Nanobody mutations against a CAP-Gly domain

This site mixes oily and charged chemistry: aromatic rings and prolines lie among lysines, glutamates and exposed loop backbone. A binder has to cover the nonpolar parts while repaying the polar groups for the water it displaces. The target is a CAP-Gly domain-containing protein from Protostomia, possibly just one domain of it.

Target sequence: MSGQGSKAGTLKYRGTTEFAPGDWCGVELDEPVGKNDGSVEGVRYFKCEPKFGLFAPAHKLSKSPSSRRPSTMSDPPAAWICP

Starting nanobody: EVQLVESGGGLVQPGGSLRLSCAASGRTSSIYIMAWFRQAPGQEREFVAGISRSERRILYADSVRGRFTNSRDNSKNTLYLQMNSLRAEDTAVYYCAADDEAQSSDDYGPSDFEYWGQGTLVTVSS

Predicted structure:
């Protein structure tokens, strides 16, 4: 994983949330560089080990294509990259 | 994108008060957390206060708890920092920061924030 701004993982949740308006994606990251365990502010959306979960607005996530980028990630089904 | 513009900095005597504002514009509806950081000369940026979009998480650094009040007005997309009982050690450039990744940890550092304002200088001096 290149730098601290790129994170890869598996999509576990997509939809609205109680912590903020808009369309959100919850991702279980491949490494413990996330910020939650699948819950935020007492509400659970999915379950993972602490520091493996990450929520971001859907418009900021992209499926990891099989491309030669400096931040090349593992590419499981529905792999996603947060900038 | 999100743009943040701070205002309200200035020169104040010890024991005085200032209110900082941060106007957010752009794609602000997806912001999860807004926060204030500060940086004194020769120091790293340090977290001062944070508040989630829901306002259910309001966080303060121990050094400012009880003196500073962090609040936001979601109808104006504006973050405020009311600073009371100011001390010389509060002298710093104060930065507004925002991020759209939701986090359960209280350990906020500069690397946790994608968007930053230009900063506003607060000088506390007799």
């Amino acid at each position: 994983m290149s730098g601290q701004g790129s994170k890869a993982g598996t999509l576990k949740y997509r939809g609205t949330t109680e912590f903020a308006p808009g369309d959100w994606c919850g991702v279980e990251l491949d490494e413990p560089v996330g910020k939650n365990d699948g819950s935020v502010e007492g509400v659970r959306y999915f379950k993972c080990e602490p520091k493996f979960g990450l929520f971001a607005p859907a418009h900021k996530l992209s499926k990891s294509p099989s491309s030669r980028r400096p931040s090349t990630m593992s590419d499981p089904p529905a792999a996603w990259i947060c900038p | 994108e999100v743009q943040l513009v701070e205002s309200g900095g200035g020169l104040v005597q010890p024991g005085g008060s200032l209110r900082l504002s941060c106007a957010a514009s752009g794609r602000t509806s997806s912001i999860y957390i807004m926060a204030w950081f500060r940086q004194a000369p020769g120091q790293e940026r340090e977290f001062v206060a944070g508040i989630s979009r829901s306002e259910r998480r309001i966080l303060y650094a121990d050094s400012v708890r009880g003196r500073f009040t962090n609040s936001r007005d979601n109808s104006k997309n504006t973050l405020y920092l009311q600073m009371n009982s100011l001390r010389a050690e509060d002298t710093a450039v104060y930065y507004c920061a925002a991020d759209d990744e939701a986090q359960s940890s209280d350990d906020y550092g500069p690397s946790d924030f994608e968007y930053w304002g230009q900063g506003t200088l607060v000088t506390v001096s007799s």

All structures here are models, and the effects on binding are computed from them, not measured. Residues are numbered sequentially along each chain, without an antibody numbering scheme. Each candidate mutates the parent sequence, the best nanobody so far, and is compared with it. Initially, the binder's CDR1 lies near target P57 and H59, CDR2 faces target E18 to P21 and E41, and CDR3 reaches target K7, K35, F55 and K60.

Candidate 1. R27F in CDR1 with D100K in CDR3 is predicted to weaken binding. In the parent, binder R27 hydrogen-bonds to target H59, and binder D100 forms a salt bridge with target K60. The mutant cannot be placed reliably, so its contacts are unknown. A lysine facing a lysine may be unfavorable, but the two mutations cannot be separated. The parent stays.

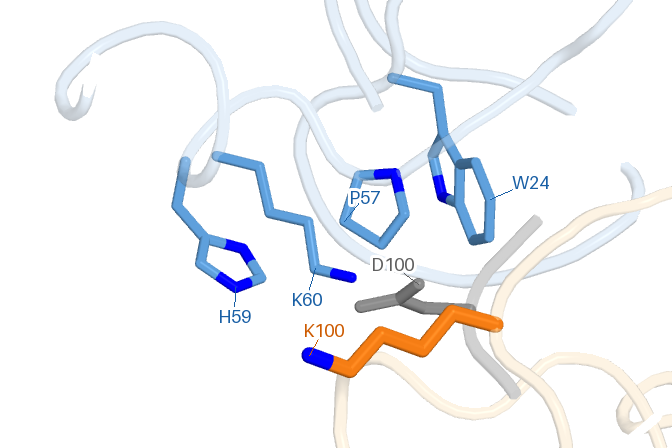
D100K near target P57, H59 and K60, with the old side chain gray, the new one orange and target residues blue. The close-ups each come from a single predicted structure, whose polar contacts are dashed; the discussion ignores those that don't recur across predictions.

Candidate 2. Y32F in CDR1 with D100P is expected to reduce affinity, and is dropped. Binder Y32 rests against target F19 and V40 and hydrogen-bonds to target E41. Phenylalanine lacks its hydroxyl, while proline removes the charge facing target K60 and restricts the backbone. Either could matter, and no dependable pose emerges to distinguish them.

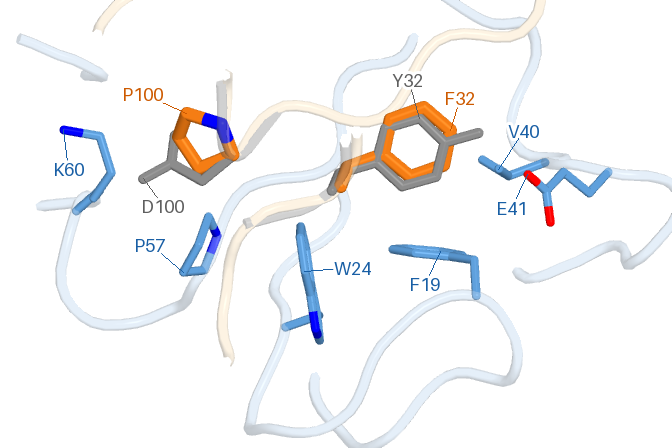
D100P and Y32F with target F19, V40, E41, P57 and K60.

Candidate 3. With Y32V alone, the nanobody is predicted to bind worse. Valine has neither the ring that meets target F19 nor the hydroxyl that reaches target E41. The binding geometry is uncertain, but this single change suggests that tyrosine's reach and mixed character suit the position. Binder Y32 is retained.

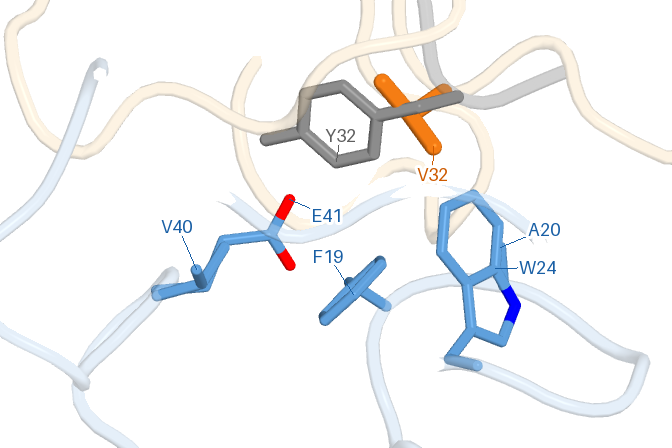
Y32V beside target F19, V40 and E41.

Candidate 4. R27K and S29F, both in CDR1, are together predicted to weaken binding. Lysine keeps the charge of binder R27 but may not reproduce its hydrogen bond to target H59. Phenylalanine adds bulk where binder S29 only grazes target P21. Without a trustworthy model of the complex, the cause remains open. Neither is kept.

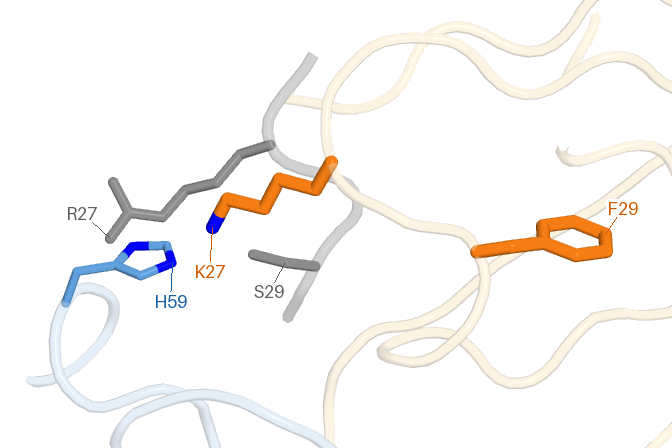
R27K and S29F with target H59.

Candidate 5. S30P in CDR1 with D100F is predicted to strengthen binding. Binder S30 touches target P57, and the proline extends that contact to target P21 and W24. Binder F100 gives up the salt bridge but still lies against target P57 and K60, whose side chain has a long hydrocarbon stem. Added nonpolar contact plausibly outweighs both that loss and the loss of binder R27's hydrogen bond to target H59. The pair enters the parent sequence, with the credit undivided.

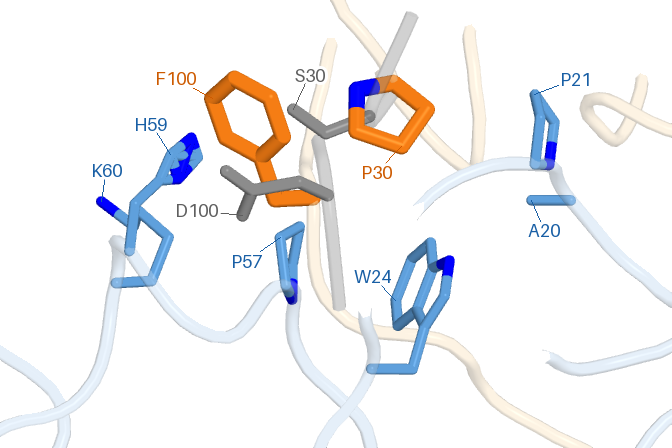
D100F and S30P among target P21, W24, P57 and K60.

Candidate 6. S104N in CDR3 leaves predicted affinity about the same. Both residues pair their backbone with that of target K35. Asparagine gives up serine's contact with target N36 and hydrogen-bonds to the backbone of target S39 and E41. These bonds may do little more than replace bonds to water. The parent is unchanged.

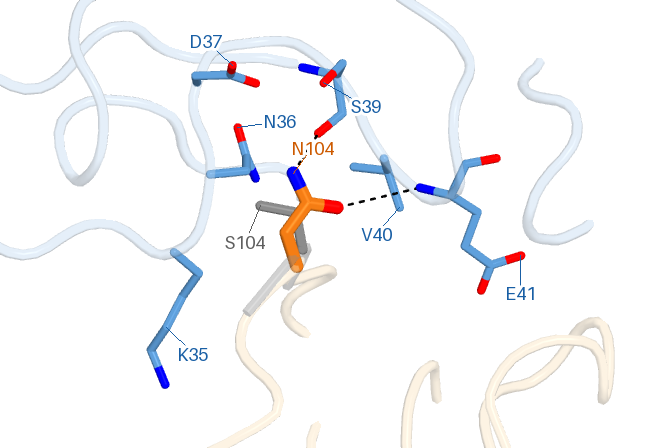
S104N near target K35, N36, S39 and E41.

Candidate 7. R53W in CDR2 is expected to enhance affinity, and is carried forward. Arginine and tryptophan both lie against target A20 and P21. That patch offers no charged side chain, so a broad ring probably suits it better. CDR1 also adjusts: binder R27 and S29 gain hydrogen bonds to target H59, while binder P30 leaves target W24 and P57.

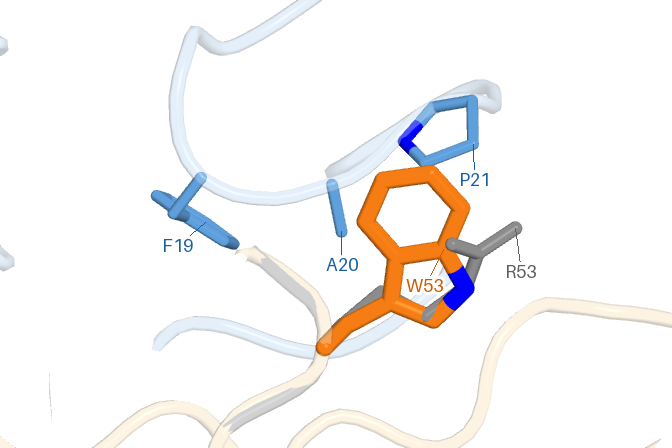
R53W beside target F19, A20 and P21.

Candidate 8. Q103G in CDR3 gives a nanobody predicted to bind better. Glutamine leans on target K35, whereas glycine only brushes target K35, N36 and V40, and binder S104 also loses contact with target N36. The contacts do not explain the gain. Glycine may relieve crowding or permit a more comfortable backbone turn. It joins the parent sequence.

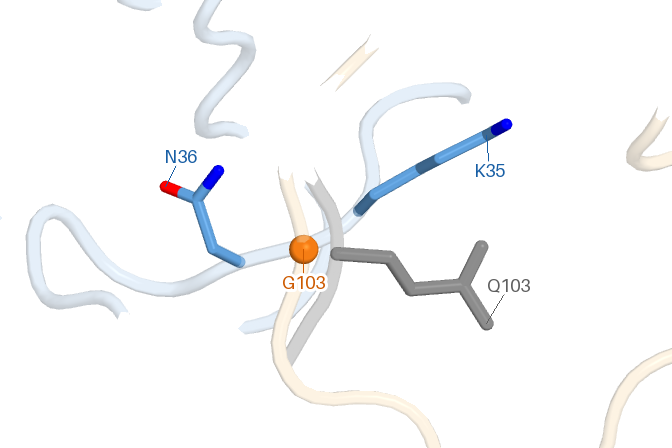
Q103G next to target K35 and N36.

Candidate 9. T28Q in CDR1 with S104N is predicted to strengthen binding, and both are adopted. Neither residue at binder position 28 makes a lasting contact. Binder N104 keeps serine's backbone pairing with target K35 and its bond to the backbone of target S39, and adds one to the backbone of target E41. S104N was neutral in an earlier parent, so the gain could reflect T28Q, the altered loop, or their combination.

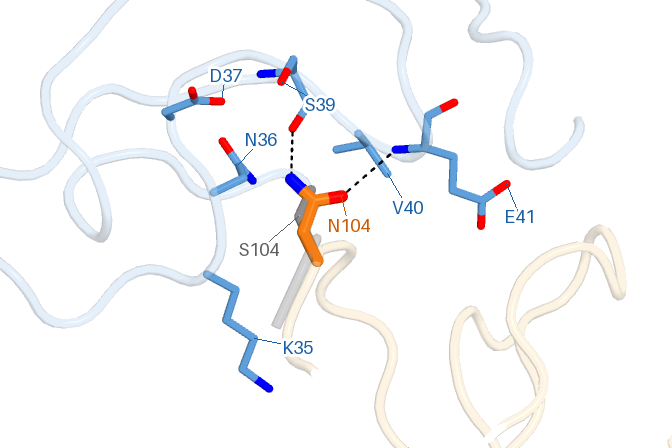
S104N with target K35, S39 and E41.

Candidate 10. A102Y with N104T, both in CDR3, is expected to reduce affinity sharply. Binder A102 sits against target F19, its backbone bonded to target N36 and F55. Tyrosine may be too large there, and threonine may not span the bonds that binder N104 makes to target S39 and E41. The mutant has no reliable pose to check either idea against. Both are discarded.

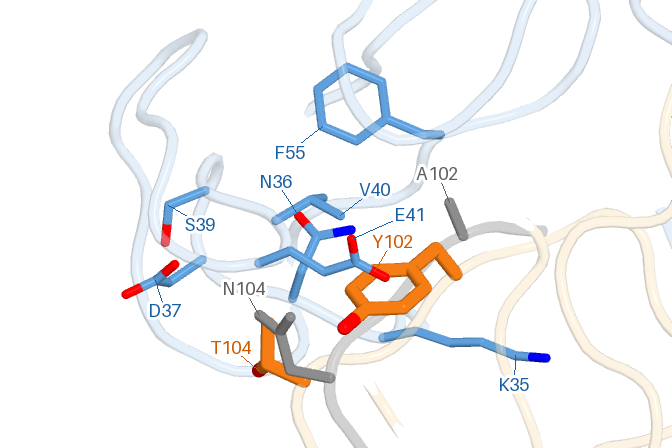
A102Y and N104T with target N36, S39, V40, E41 and F55.

Candidate 11. E55R in CDR2 makes essentially no difference to predicted binding. Neither side chain engages the target consistently, which probably explains why even a charge reversal is tolerated. The parent stands.

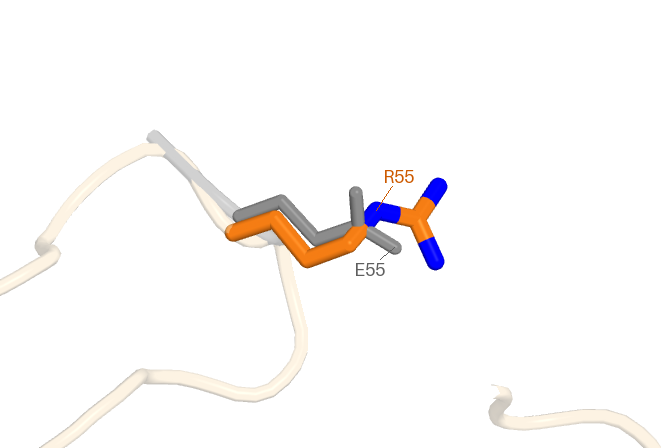
E55R, with no target residue close enough to be drawn.

Candidate 12. R27N with E114Q, at the end of CDR3, is predicted to enhance affinity. Binder position 27 lets go of target H59, and position 114 trades its salt bridge to target K60 for a faint contact with target K35. Meanwhile, binder Q28 settles against target H59, binder S29 against target P57, and binder D112 against target K35. The benefit may come from this rearrangement of neighbors. Both mutations pass into the parent sequence.

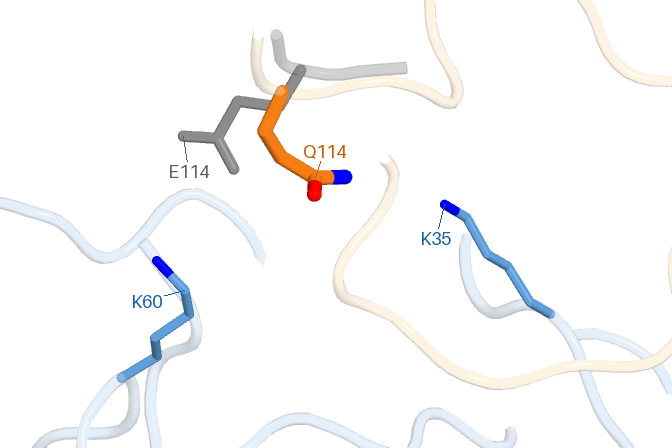
E114Q with target K35 and K60.

Candidate 13. With N104M and D112F in CDR3, the nanobody is predicted to bind worse. Methionine keeps the backbone pairing with target K35 and touches target V40, but loses the bonds to target S39 and E41. Binder F112 preserves aspartate's contacts with target K35 without its complementary charge. Binder Q28, R57 and E101 also lose contacts. Nonpolar groups seem a poor exchange at one or both positions, and the parent remains.

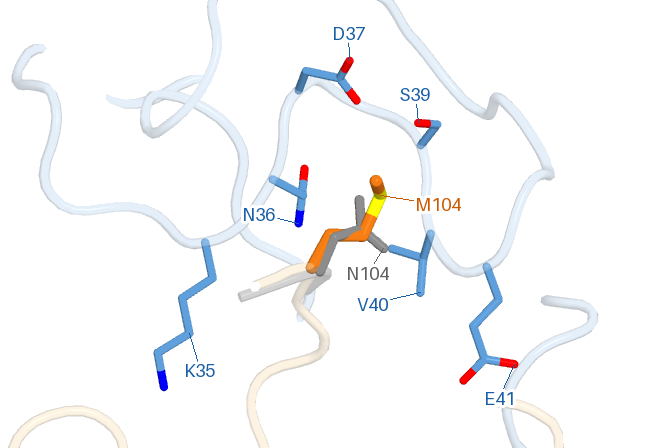
N104M near target K35, S39, V40 and E41.

Candidate 14. S52K in CDR2 with A102M is predicted to weaken binding greatly, and is set aside. Binder S52 hydrogen-bonds to target E41, and binder A102 nestles against target F19 and V40. Although lysine complements glutamate in charge, both replacements are much longer and may not fit. This is conjecture, since the mutant's placement is unresolved.

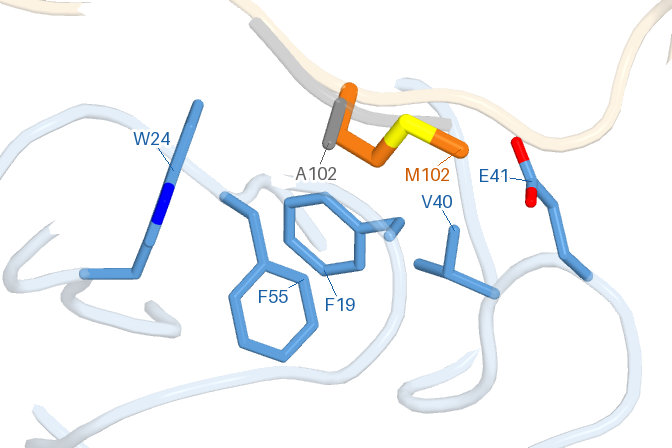
A102M among target F19, W24, V40 and F55.

Candidate 15. G103T is expected to cause a large drop in affinity. Where glycine makes only glancing contacts, threonine presses against target K35 and hydrogen-bonds to its backbone. Elsewhere, binder Y115 loses its hydrogen bond to target K60. With both glutamine and threonine predicted to be inferior, the loop probably needs glycine's small size or backbone freedom more than extra contact. Glycine stays.

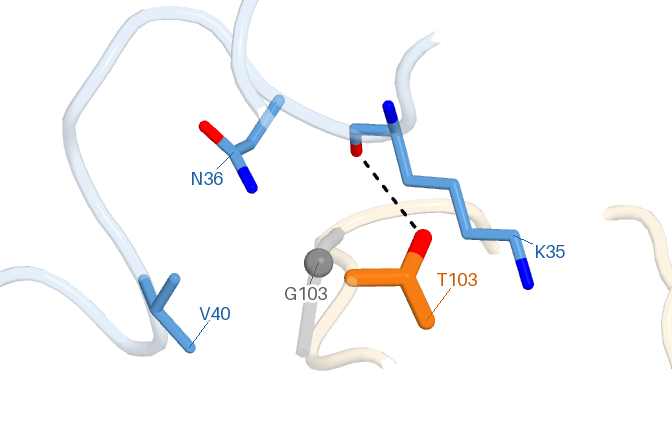
G103T beside target K35, N36 and V40.

Candidate 16. Y32V with E101M in CDR3 yields a nanobody predicted to bind far worse. Valine touches target F19 and W24 but loses tyrosine's bond to target E41. Methionine lies along target K35, L54, F55 and A56 but forfeits glutamate's salt bridges to target K7 and K35. Binder Q28 and S29 also release target H59. Y32V was already unfavorable alone, so the cost of the lost bridges is plausible but not isolated. The parent is kept.

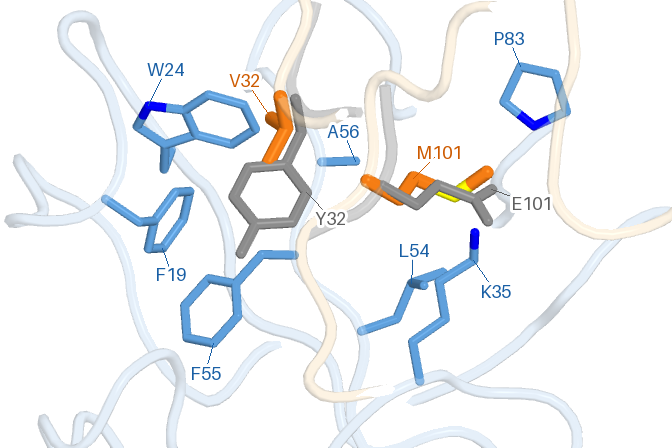
E101M and Y32V with target F19, W24, K35, L54 and F55.

Candidate 17. P30A with A102P is predicted to reduce affinity. Binder A30 still meets target P21. Binder P102 adds contact with target W24 and F55, but proline has no backbone NH, and the backbone hydrogen bond to target F55 disappears. Binder Q28 and S29 lose target H59, and binder F100 loses target P57. The broken backbone pairing is a likely contributor, though P30A may share the cost. Neither is adopted.

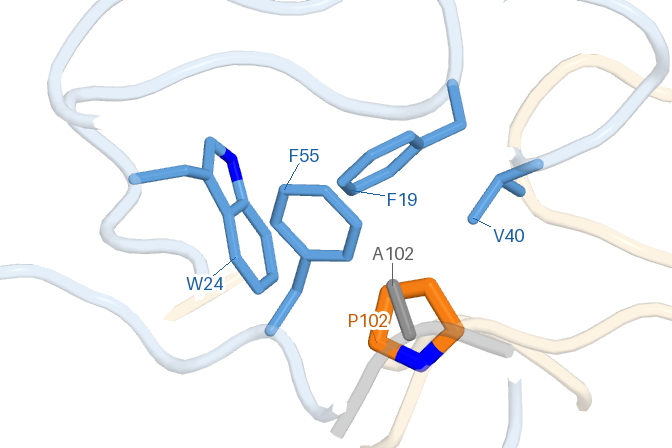
A102P with target F19, W24, V40 and F55.

Candidate 18. S54M in CDR2 with F100K is predicted to weaken binding substantially. Methionine exchanges serine's hydrogen bond to target E41 for contact with target F19. Binder K100 still lies against target P57 and K60, but brings like charges together. Either change could be costly, and binder Q28, E101 and D112 lose contacts too. The parent holds.

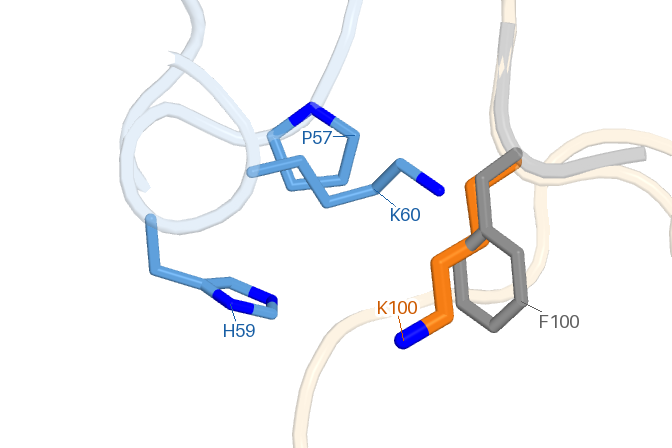
F100K near target P57, H59 and K60.

The best design overall is candidate 12, carrying R27N, T28Q, S30P, R53W, D100F, Q103G, S104N and E114Q. It is predicted to bind far better than the starting nanobody, and its interface is modelled with confidence.

Final sequence: EVQLVESGGGLVQPGGSLRLSCAASGNQSPIYIMAWFRQAPGQEREFVAGISWSERRILYADSVRGRFTNSRDNSKNTLYLQMNSLRAEDTAVYYCAADFEAGNSDDYGPSDFQYWGQGTLVTVSS

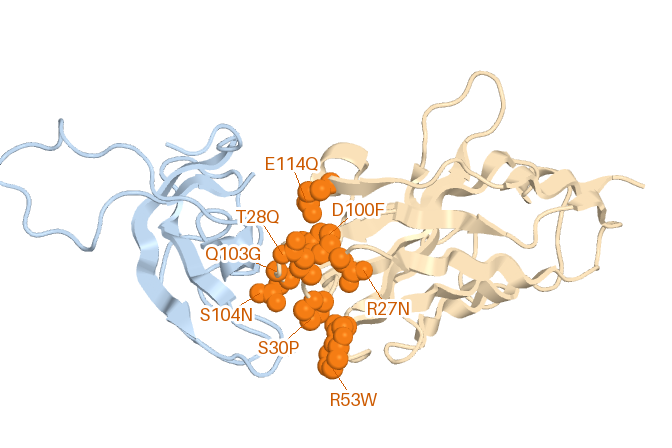
The whole final complex, with the target pale blue, the binder pale orange and side chains that differ from the start as orange spheres.

Against this target, the predictions favor rings over the proline-bearing patches: binder W53 on target A20 and P21 and, on evidence from paired mutations, binder P30 by target P21 and binder F100 against target P57 and K60. Around target E41 they favor hydrogen-bond donors, with tyrosine at binder position 32, serines at 52 and 54, and binder R56 supplying a salt bridge. Target K7 and K35 are met by the acid of binder E101, with binder D99 and D112 also at target K35, whereas the original salt bridges to target K60 appear dispensable.

In the middle of CDR3, the predictions favor a close backbone fit: alanine at binder position 102 with its NH free to bond, glycine at 103, and asparagine or serine at 104. They argue against shrinking binder Y32 or adding a side chain at 103. Less directly, since those mutations came in pairs, they also disfavor bulk or proline at binder position 102, lysine facing target K60, and trading the polar partners of target K7, K35 and E41 for nonpolar contact.